# Side-chain recognition between a nanobody and a bacterial proteasome subunit

The target was a bacterial proteasome subunit, or possibly one domain of it.

Target sequence: MTFCVGIRVEEGVVALADTQIVLGSERISKQKLAALDYADDSLFAMTSGLRSVRDKSLTYLGEQLQDQSEPIDRMYKIVNMFGDQLRRVREEDGAALAEAGLRFNTNAIIGGGLHADPSPQLFYVYPQGNWIECAPDSPYFIIGRTTY

Starting nanobody, numbered sequentially along the chain: QVQLQESGGGLVQAGGSLRLSCAASGHKYPFSLMGWFRQAPGKEREFVGAIASIGGSTSYADSVKDRFTISRDNAKNTVYLEMNNLKPEDTAVYYCAAAWYTWDDRSDPDDYAYWGQGTQVTVSS

The two are predicted to dock like this:
């Protein structure tokens, strides 16, 4: 059984994967939770679906963040970049995965705060790379599957 | 282009000490995680230890715990492996590795995006 949840609170974003909790600037990585140090800020990503899609999309994101001429100042721009990498992986590997009977169904939760962006944010990313931001009255997202 | 270059390997007597260094270049921001792996002839590559950039937290394989120490100098983009009380079973090629992301399980080589060429450590009895 595996699930991940992200929760937006006043002080930041809390991430939970199976056996661990992440609070604000404190990070506990799990095989489904990745903590990223970007400039002086901390972000996290959690994914569901195929490990290979997770690994390629996150690697591409890390490389793209390094290639920026100036630090990214808004969370949604980072989420857009991740969506771009997810679509790139789908173009590269999607047909081969389908031929092997594997589904391209990666979902992601991306959260954290940038010091240039005044509030911490939490985003859900669909397999097509489109996203939604959490609403104030529903400040959480969940990915994974429930117990049988 | 990111490059990792290990140095400090060599031949040492059992019970001796060595310090390995790994210099990283070609990146703007420090890697979130840097680690050391080793591979003895005929064996799979195994985790030695890793250090995170924020907080400086370290993780070690049980076989090297209390004998090896990892430290990091972010200003020099360099990670170090201090190896003490070396044993013949520590003989291996030691690889530096780096990742954009810190994971709770730091021992999976597939989570590291960049690798050095390796440096040979030989511990004679």

All structures were computed, and every gain, loss or preservation of binding described here is a prediction rather than a measurement.

## 1. W100Y and Y101W

The first variant exchanged neighboring aromatic residues in the binder's CDR3 through W100Y and Y101W. Predicted affinity was essentially unchanged, and the starting sequence remained the working design.

W100 had rested against G62 and Q66 of a target helix; tyrosine did the same and also reached E63. Y101 had lain against the target's A34, L36 and L58, with hydrogen bonds to the backbone of L58 and G62. Tryptophan extended this packing to A35, A45 and L61 but lost the bond to G62, while the binder's W103 lost touch with target L33. The gains and losses may have canceled.

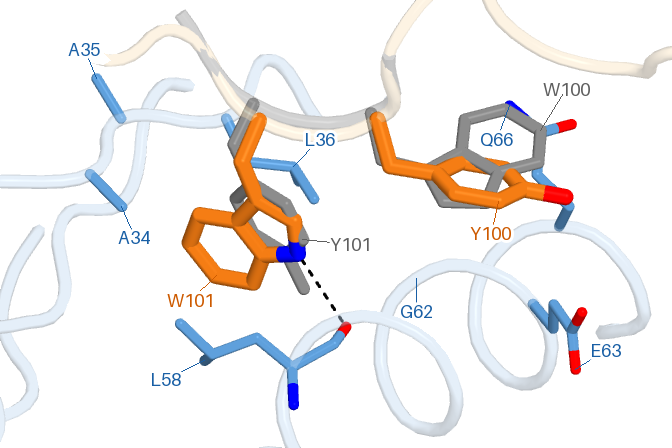
Y101W and W100Y beside target A34, A35, L36, L58, G62, E63 and Q66, with old side chains in gray, new ones in orange and target residues in blue. Only one of the repeated predictions is pictured each time, with dashes for its possible hydrogen bonds; the text follows the consensus of the predictions, so the two can differ.

## 2. S32P

The substitution S32P, in CDR1, was expected to hurt binding and was not kept.

Serine had formed a hydrogen bond with D37, on a target strand. The variant could not be placed reliably on the target, so its contacts were unknown. Proline has neither a hydroxyl nor a backbone NH to donate a hydrogen bond, and it restricts loop geometry; either property could have accounted for the loss.

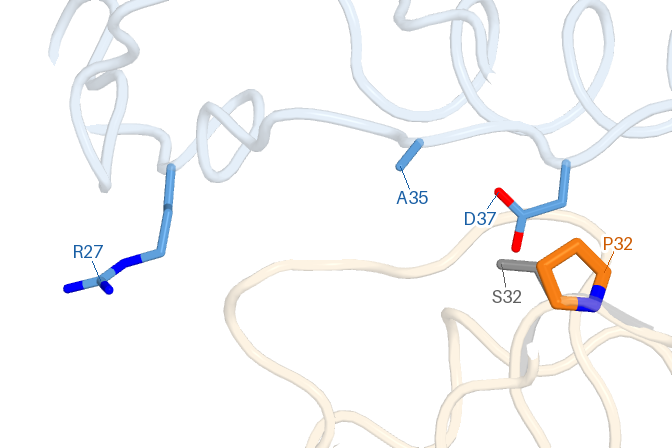
S32P with target R27, A35 and D37.

## 3. S53G and Y101E

Combining S53G in CDR2 with Y101E in CDR3 had a strongly negative predicted effect, and both were discarded.

No dependable binding geometry emerged. S53 had only grazed target D37, whereas Y101 had covered the nonpolar A34, L36 and L58. Placing a carboxylate there would be costly, because it would shed water without gaining a charged partner. Y101E was thus the likelier cause, although the flexibility added by glycine could have contributed.

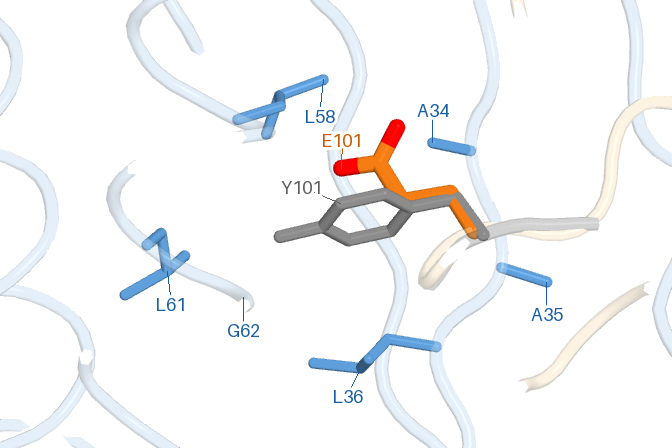
Y101E near target A34, A35, L36, L58, L61 and G62, with the variant laid onto the earlier design's pose.

## 4. W100N and Y114F

Predicted affinity decreased sharply with the CDR3 substitutions W100N and Y114F, leaving the working design as it was.

The model gave no trustworthy arrangement of the complex. Asparagine lacks the broad ring that W100 had laid over target G62 and Q66, and phenylalanine lacks the hydroxyl through which Y114 had bonded to target E63. Both changes threatened contacts with the same helix, and their effects could not be separated.

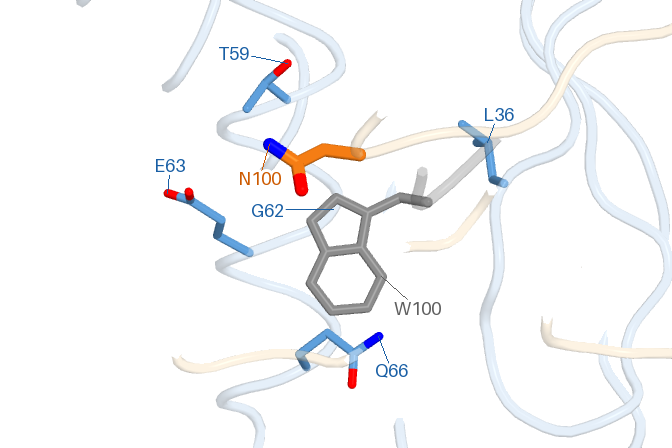
W100N with target L36, T59, G62, E63 and Q66.

## 5. T102S and D104P

Together, T102S and D104P in CDR3 were expected to help binding, and this variant became the working design.

Serine preserved the backbone-to-backbone hydrogen bond between position 102 and A35 of a target strand. D104 had packed against K30 in a target loop, while proline settled against neighboring Q31. In CDR1, Y29 gained contact with target P71, and S32 now bonded to the backbone of target D37. A subtle reseating of the binder may have produced the benefit, but neither substitution could be credited alone.

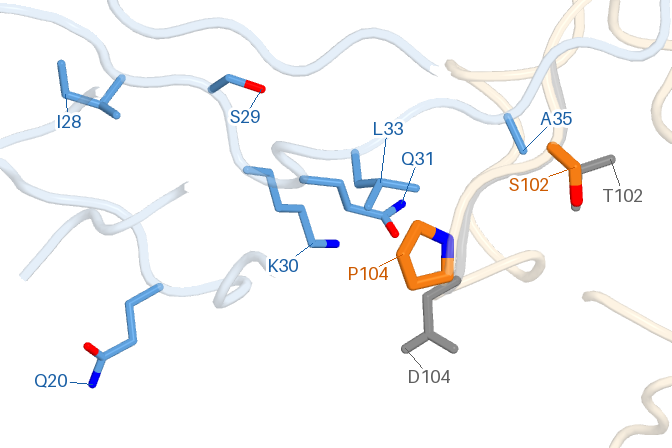
T102S and D104P with target Q20, I28, S29, K30, Q31, L33 and A35.

## 6. Y101L and P104L

Leucine was introduced at two CDR3 positions by Y101L and P104L. The predicted effect was strongly negative, and neither was retained.

The variant's position on the target was too uncertain to interpret. Leucine could have matched the nonpolar character of target A34, L36 and L58, but it offered neither the flat ring nor the hydrogen bonding of Y101. Hydrophobicity alone may therefore have been insufficient, though replacing the proline against target Q31 could also have mattered.

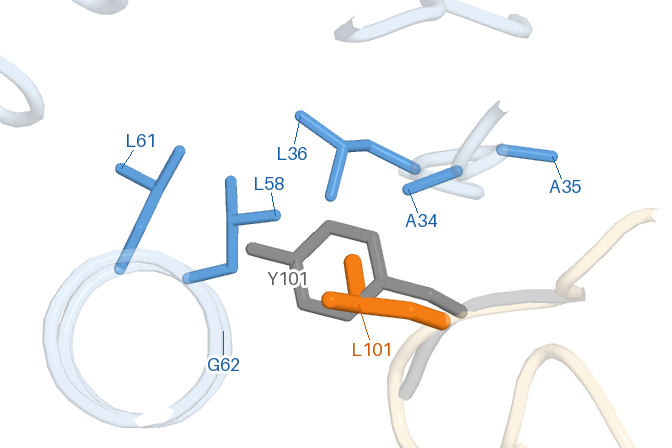
Y101L with target A34, A35, L36, L58, L61 and G62.

## 7. S102Q

With S102Q alone, predicted affinity decreased, so serine stayed.

The main-chain bond to target A35 survived, and the binder's Y114 even re-formed its hydrogen bond to target E63. These contacts did not explain the decline. One possibility is that the position suited a short side chain, such as serine or threonine, better than a long, flexible amide.

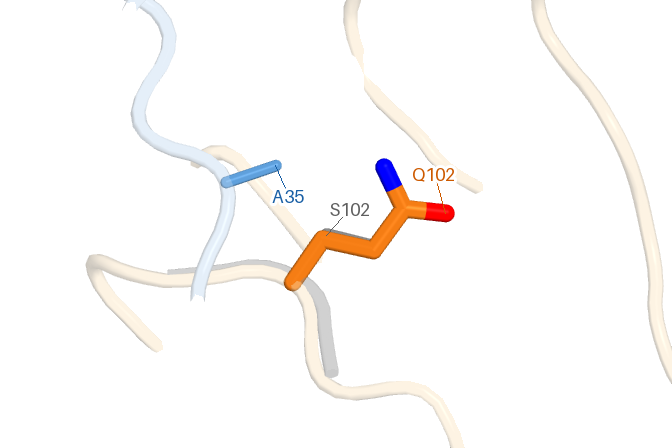
S102Q beside target A35.

## 8. S102W and D105H

The CDR3 pair S102W and D105H was expected to hurt binding severely and was set aside.

No credible docked structure was obtained. S102 had held its backbone close to target A35, while D105 had made only glancing contact with target Q31. A bulky indole may have obstructed that close approach, consistent with the result for glutamine, but removing the charge at 105 remained an alternative explanation.

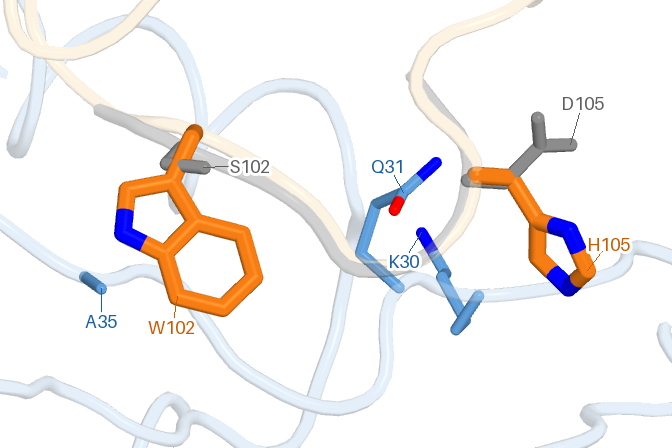
S102W and D105H with target K30, Q31 and A35.

## 9. I54V

Shortening a CDR2 side chain through I54V had a neutral predicted effect, and the working design kept isoleucine.

Both residues packed against target D37 and formed a hydrogen bond to it through their backbone. Valine retains the branched shape of isoleucine with one carbon fewer, and that carbon apparently added little in this setting.

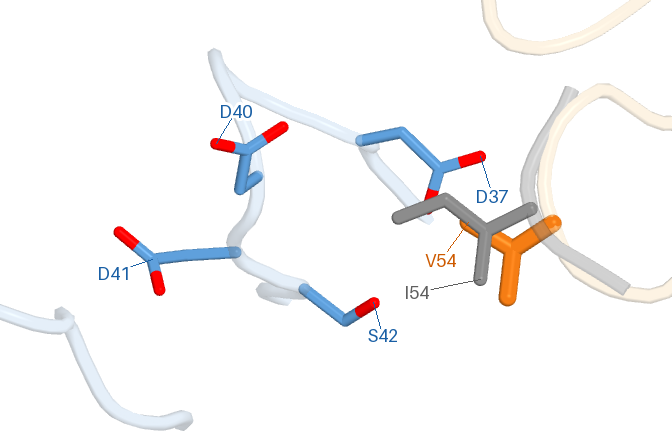
I54V with target D37, D40, D41 and S42.

## 10. Y29T

The CDR1 substitution Y29T decreased predicted affinity and was not carried forward.

Tyrosine had spread across target Y38, A39, Q66 and P71. Threonine kept the backbone bond to Q66 and added another hydrogen bond to that residue, but its packing shrank to Y38 alone. The binder's K28 also lost its bond to the backbone of target Q68. The new polar contact seemingly could not replace a ring that bridged strand, loop and helix.

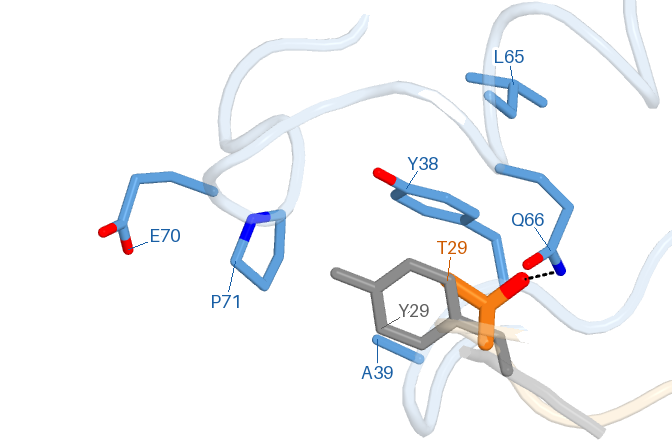
Y29T with target Y38, A39, L65, Q66, E70 and P71.

## 11. D110E

D110E, in CDR3, was expected neither to help nor to hurt, and aspartate was retained.

Both acids lay at the fringe of the interface, scarcely reaching R51 on a target helix. The longer side chain preserved the charge without creating a salt bridge, which probably explained the lack of change.

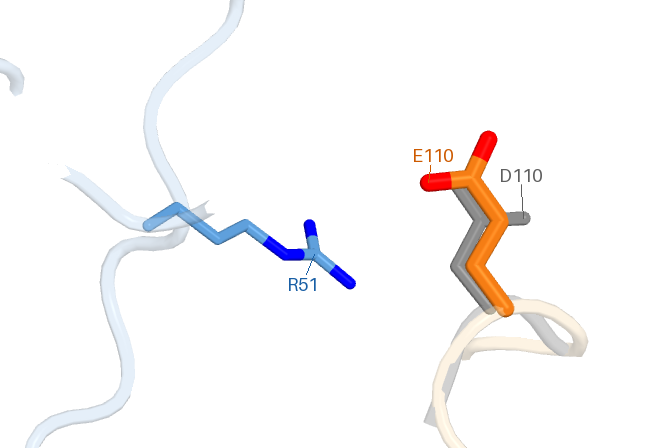
D110E beside target R51.

## 12. Y29Q and S32K

When Y29Q and S32K were combined in CDR1, predicted affinity decreased steeply. The working design kept Y29 and S32.

The binding mode could not be established. Glutamine removed the ring that had covered target Y38, A39, Q66 and P71. Lysine might have seemed a natural partner for target D37, but S32 had bonded to that residue's backbone, a short-range contact for which a long, charged side chain may be poorly suited. Either change could have dominated.

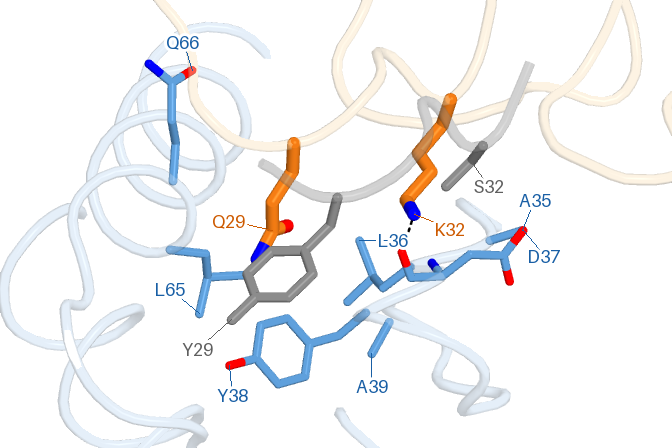
Y29Q and S32K with target A35, L36, D37, Y38, A39, L65 and Q66.

## 13. S53L and P104E

For S53L in CDR2 together with P104E in CDR3, the predicted effect was negative, and both were dropped.

Leucine pressed against target D37, which serine had hardly reached, but the binder's adjacent I54 lost its backbone bond to D37. Glutamate replaced proline's packing against target Q31 with a backbone hydrogen bond. Crowding an acidic group with a nonpolar side chain may have been unfavorable, although the variant did not isolate that effect.

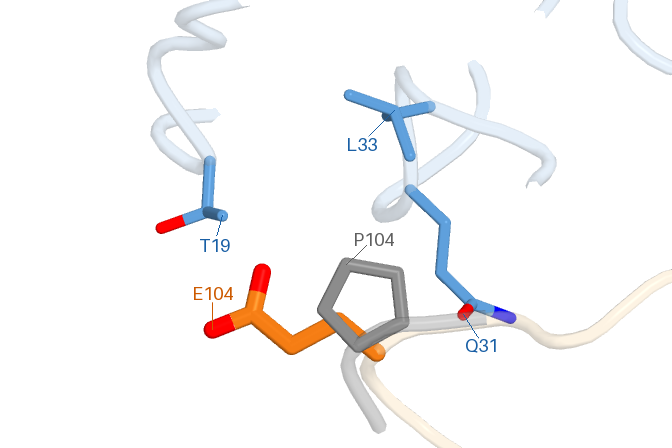
P104E with target T19, Q31 and L33.

## 14. P104G

P104G left predicted affinity about the same, and proline remained in the working design.

Glycine gave up the packing against target Q31, merely brushing Q31 and L33. Since the most flexible residue could stand in for the most constrained, neither proline's rigidity nor its packing appeared essential. This also cautioned against attributing the gain in variant 5 to those properties.

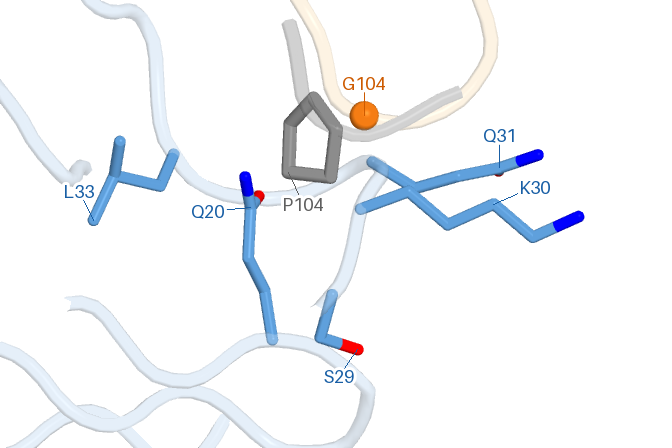
P104G with target Q20, S29, K30, Q31 and L33.

## 15. H27T and W103T

Predicted affinity increased with H27T in CDR1 and W103T in CDR3, and both entered the working design.

Position 27 remained in marginal contact with target Q66. W103 had packed against target L33, A34, R54 and L58, whereas threonine met only Q31 and A34. Elsewhere on the binder, Y101 traded its bond to the backbone of target L58 for one to D55, Y114 bonded to target E63, and I54 gained packing against target D41. Y29 lost contact with target P71, and I54 lost its backbone bond to target D37.

Removing the large indole may have let the binder settle differently, though a contribution from H27T could not be excluded.

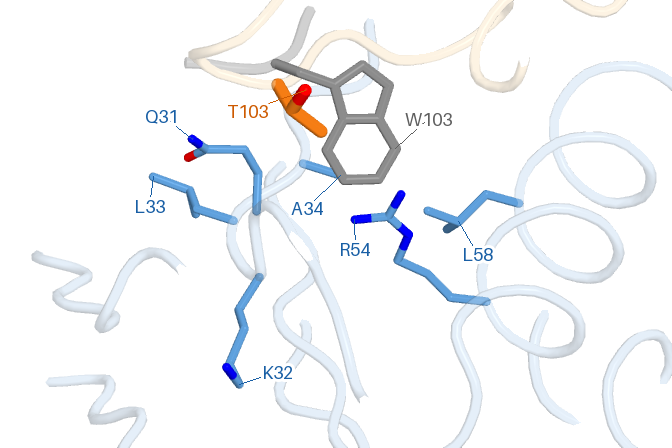
W103T with target Q31, K32, L33, A34, R54 and L58.

## 16. S32T

The predicted effect of S32T in CDR1 was positive, and threonine joined the working design.

Threonine preserved the hydrogen bond to the backbone of target D37 and also packed against that residue. Its extra methyl group probably improved the fit while leaving the hydroxyl available, a combination that neither proline nor lysine could offer.

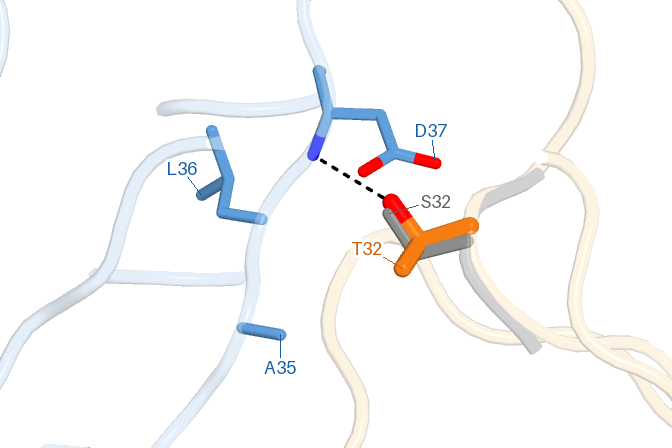
S32T with target A35, L36 and D37.

## The resulting design

The best design carried H27T, S32T, T102S, W103T and D104P. Its predicted affinity was far higher than that of the starting nanobody, and its interface was modelled with moderate confidence.

Final sequence: QVQLQESGGGLVQAGGSLRLSCAASGTKYPFTLMGWFRQAPGKEREFVGAIASIGGSTSYADSVKDRFTISRDNAKNTVYLEMNNLKPEDTAVYYCAAAWYSTPDRSDPDDYAYWGQGTQVTVSS

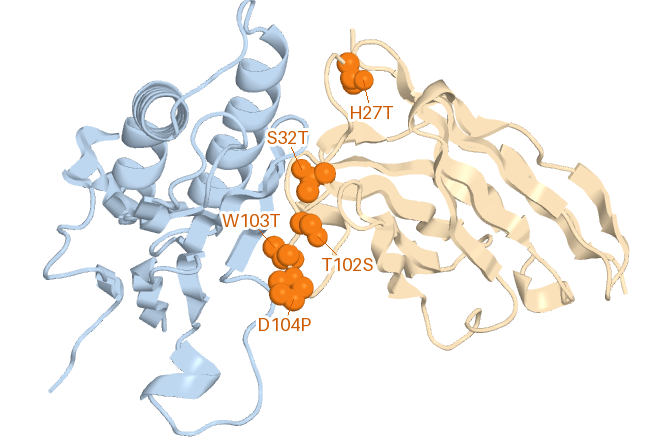
The whole final complex, with the target in pale blue, the binder in pale orange and side chains that differ from the start as orange spheres.

## What the predictions favor at this site

The predictions favored aromatic residues at binder positions 29, 100 and 101. In the final model, Y29 covered target Y38, A39 and Q66 and hydrogen-bonded to Y38 and Q66. W100 lay along target T59, G62 and Q66, and Y101 packed against target A34 and L58 while bonding to D55. Every variant that removed one of these rings fared worse, although only position 29 was tested alone.

Along the target strand, compact side chains were preferred: threonine at binder position 32 against D37, serine at 102 with its backbone bonded to A35, and, on paired evidence, threonine at 103 against Q31 and A34. Position 54 accepted isoleucine or valine near target D37, and 104 accepted proline or glycine.

Polar contacts completed the interface. The binder's K28 bonded to target Q66 and Q68, and Y114 to target E63. Binder D108 formed a salt bridge with target R51, and D111 with R51 and R54, despite lying near the like-charged D55. None of these positions was varied alone.

The predictions argued against proline at binder position 32, long or bulky side chains at 102, and nonaromatic replacements at 29. Less directly, they disfavored lysine at 32, asparagine at 100, and glutamate or leucine at 101.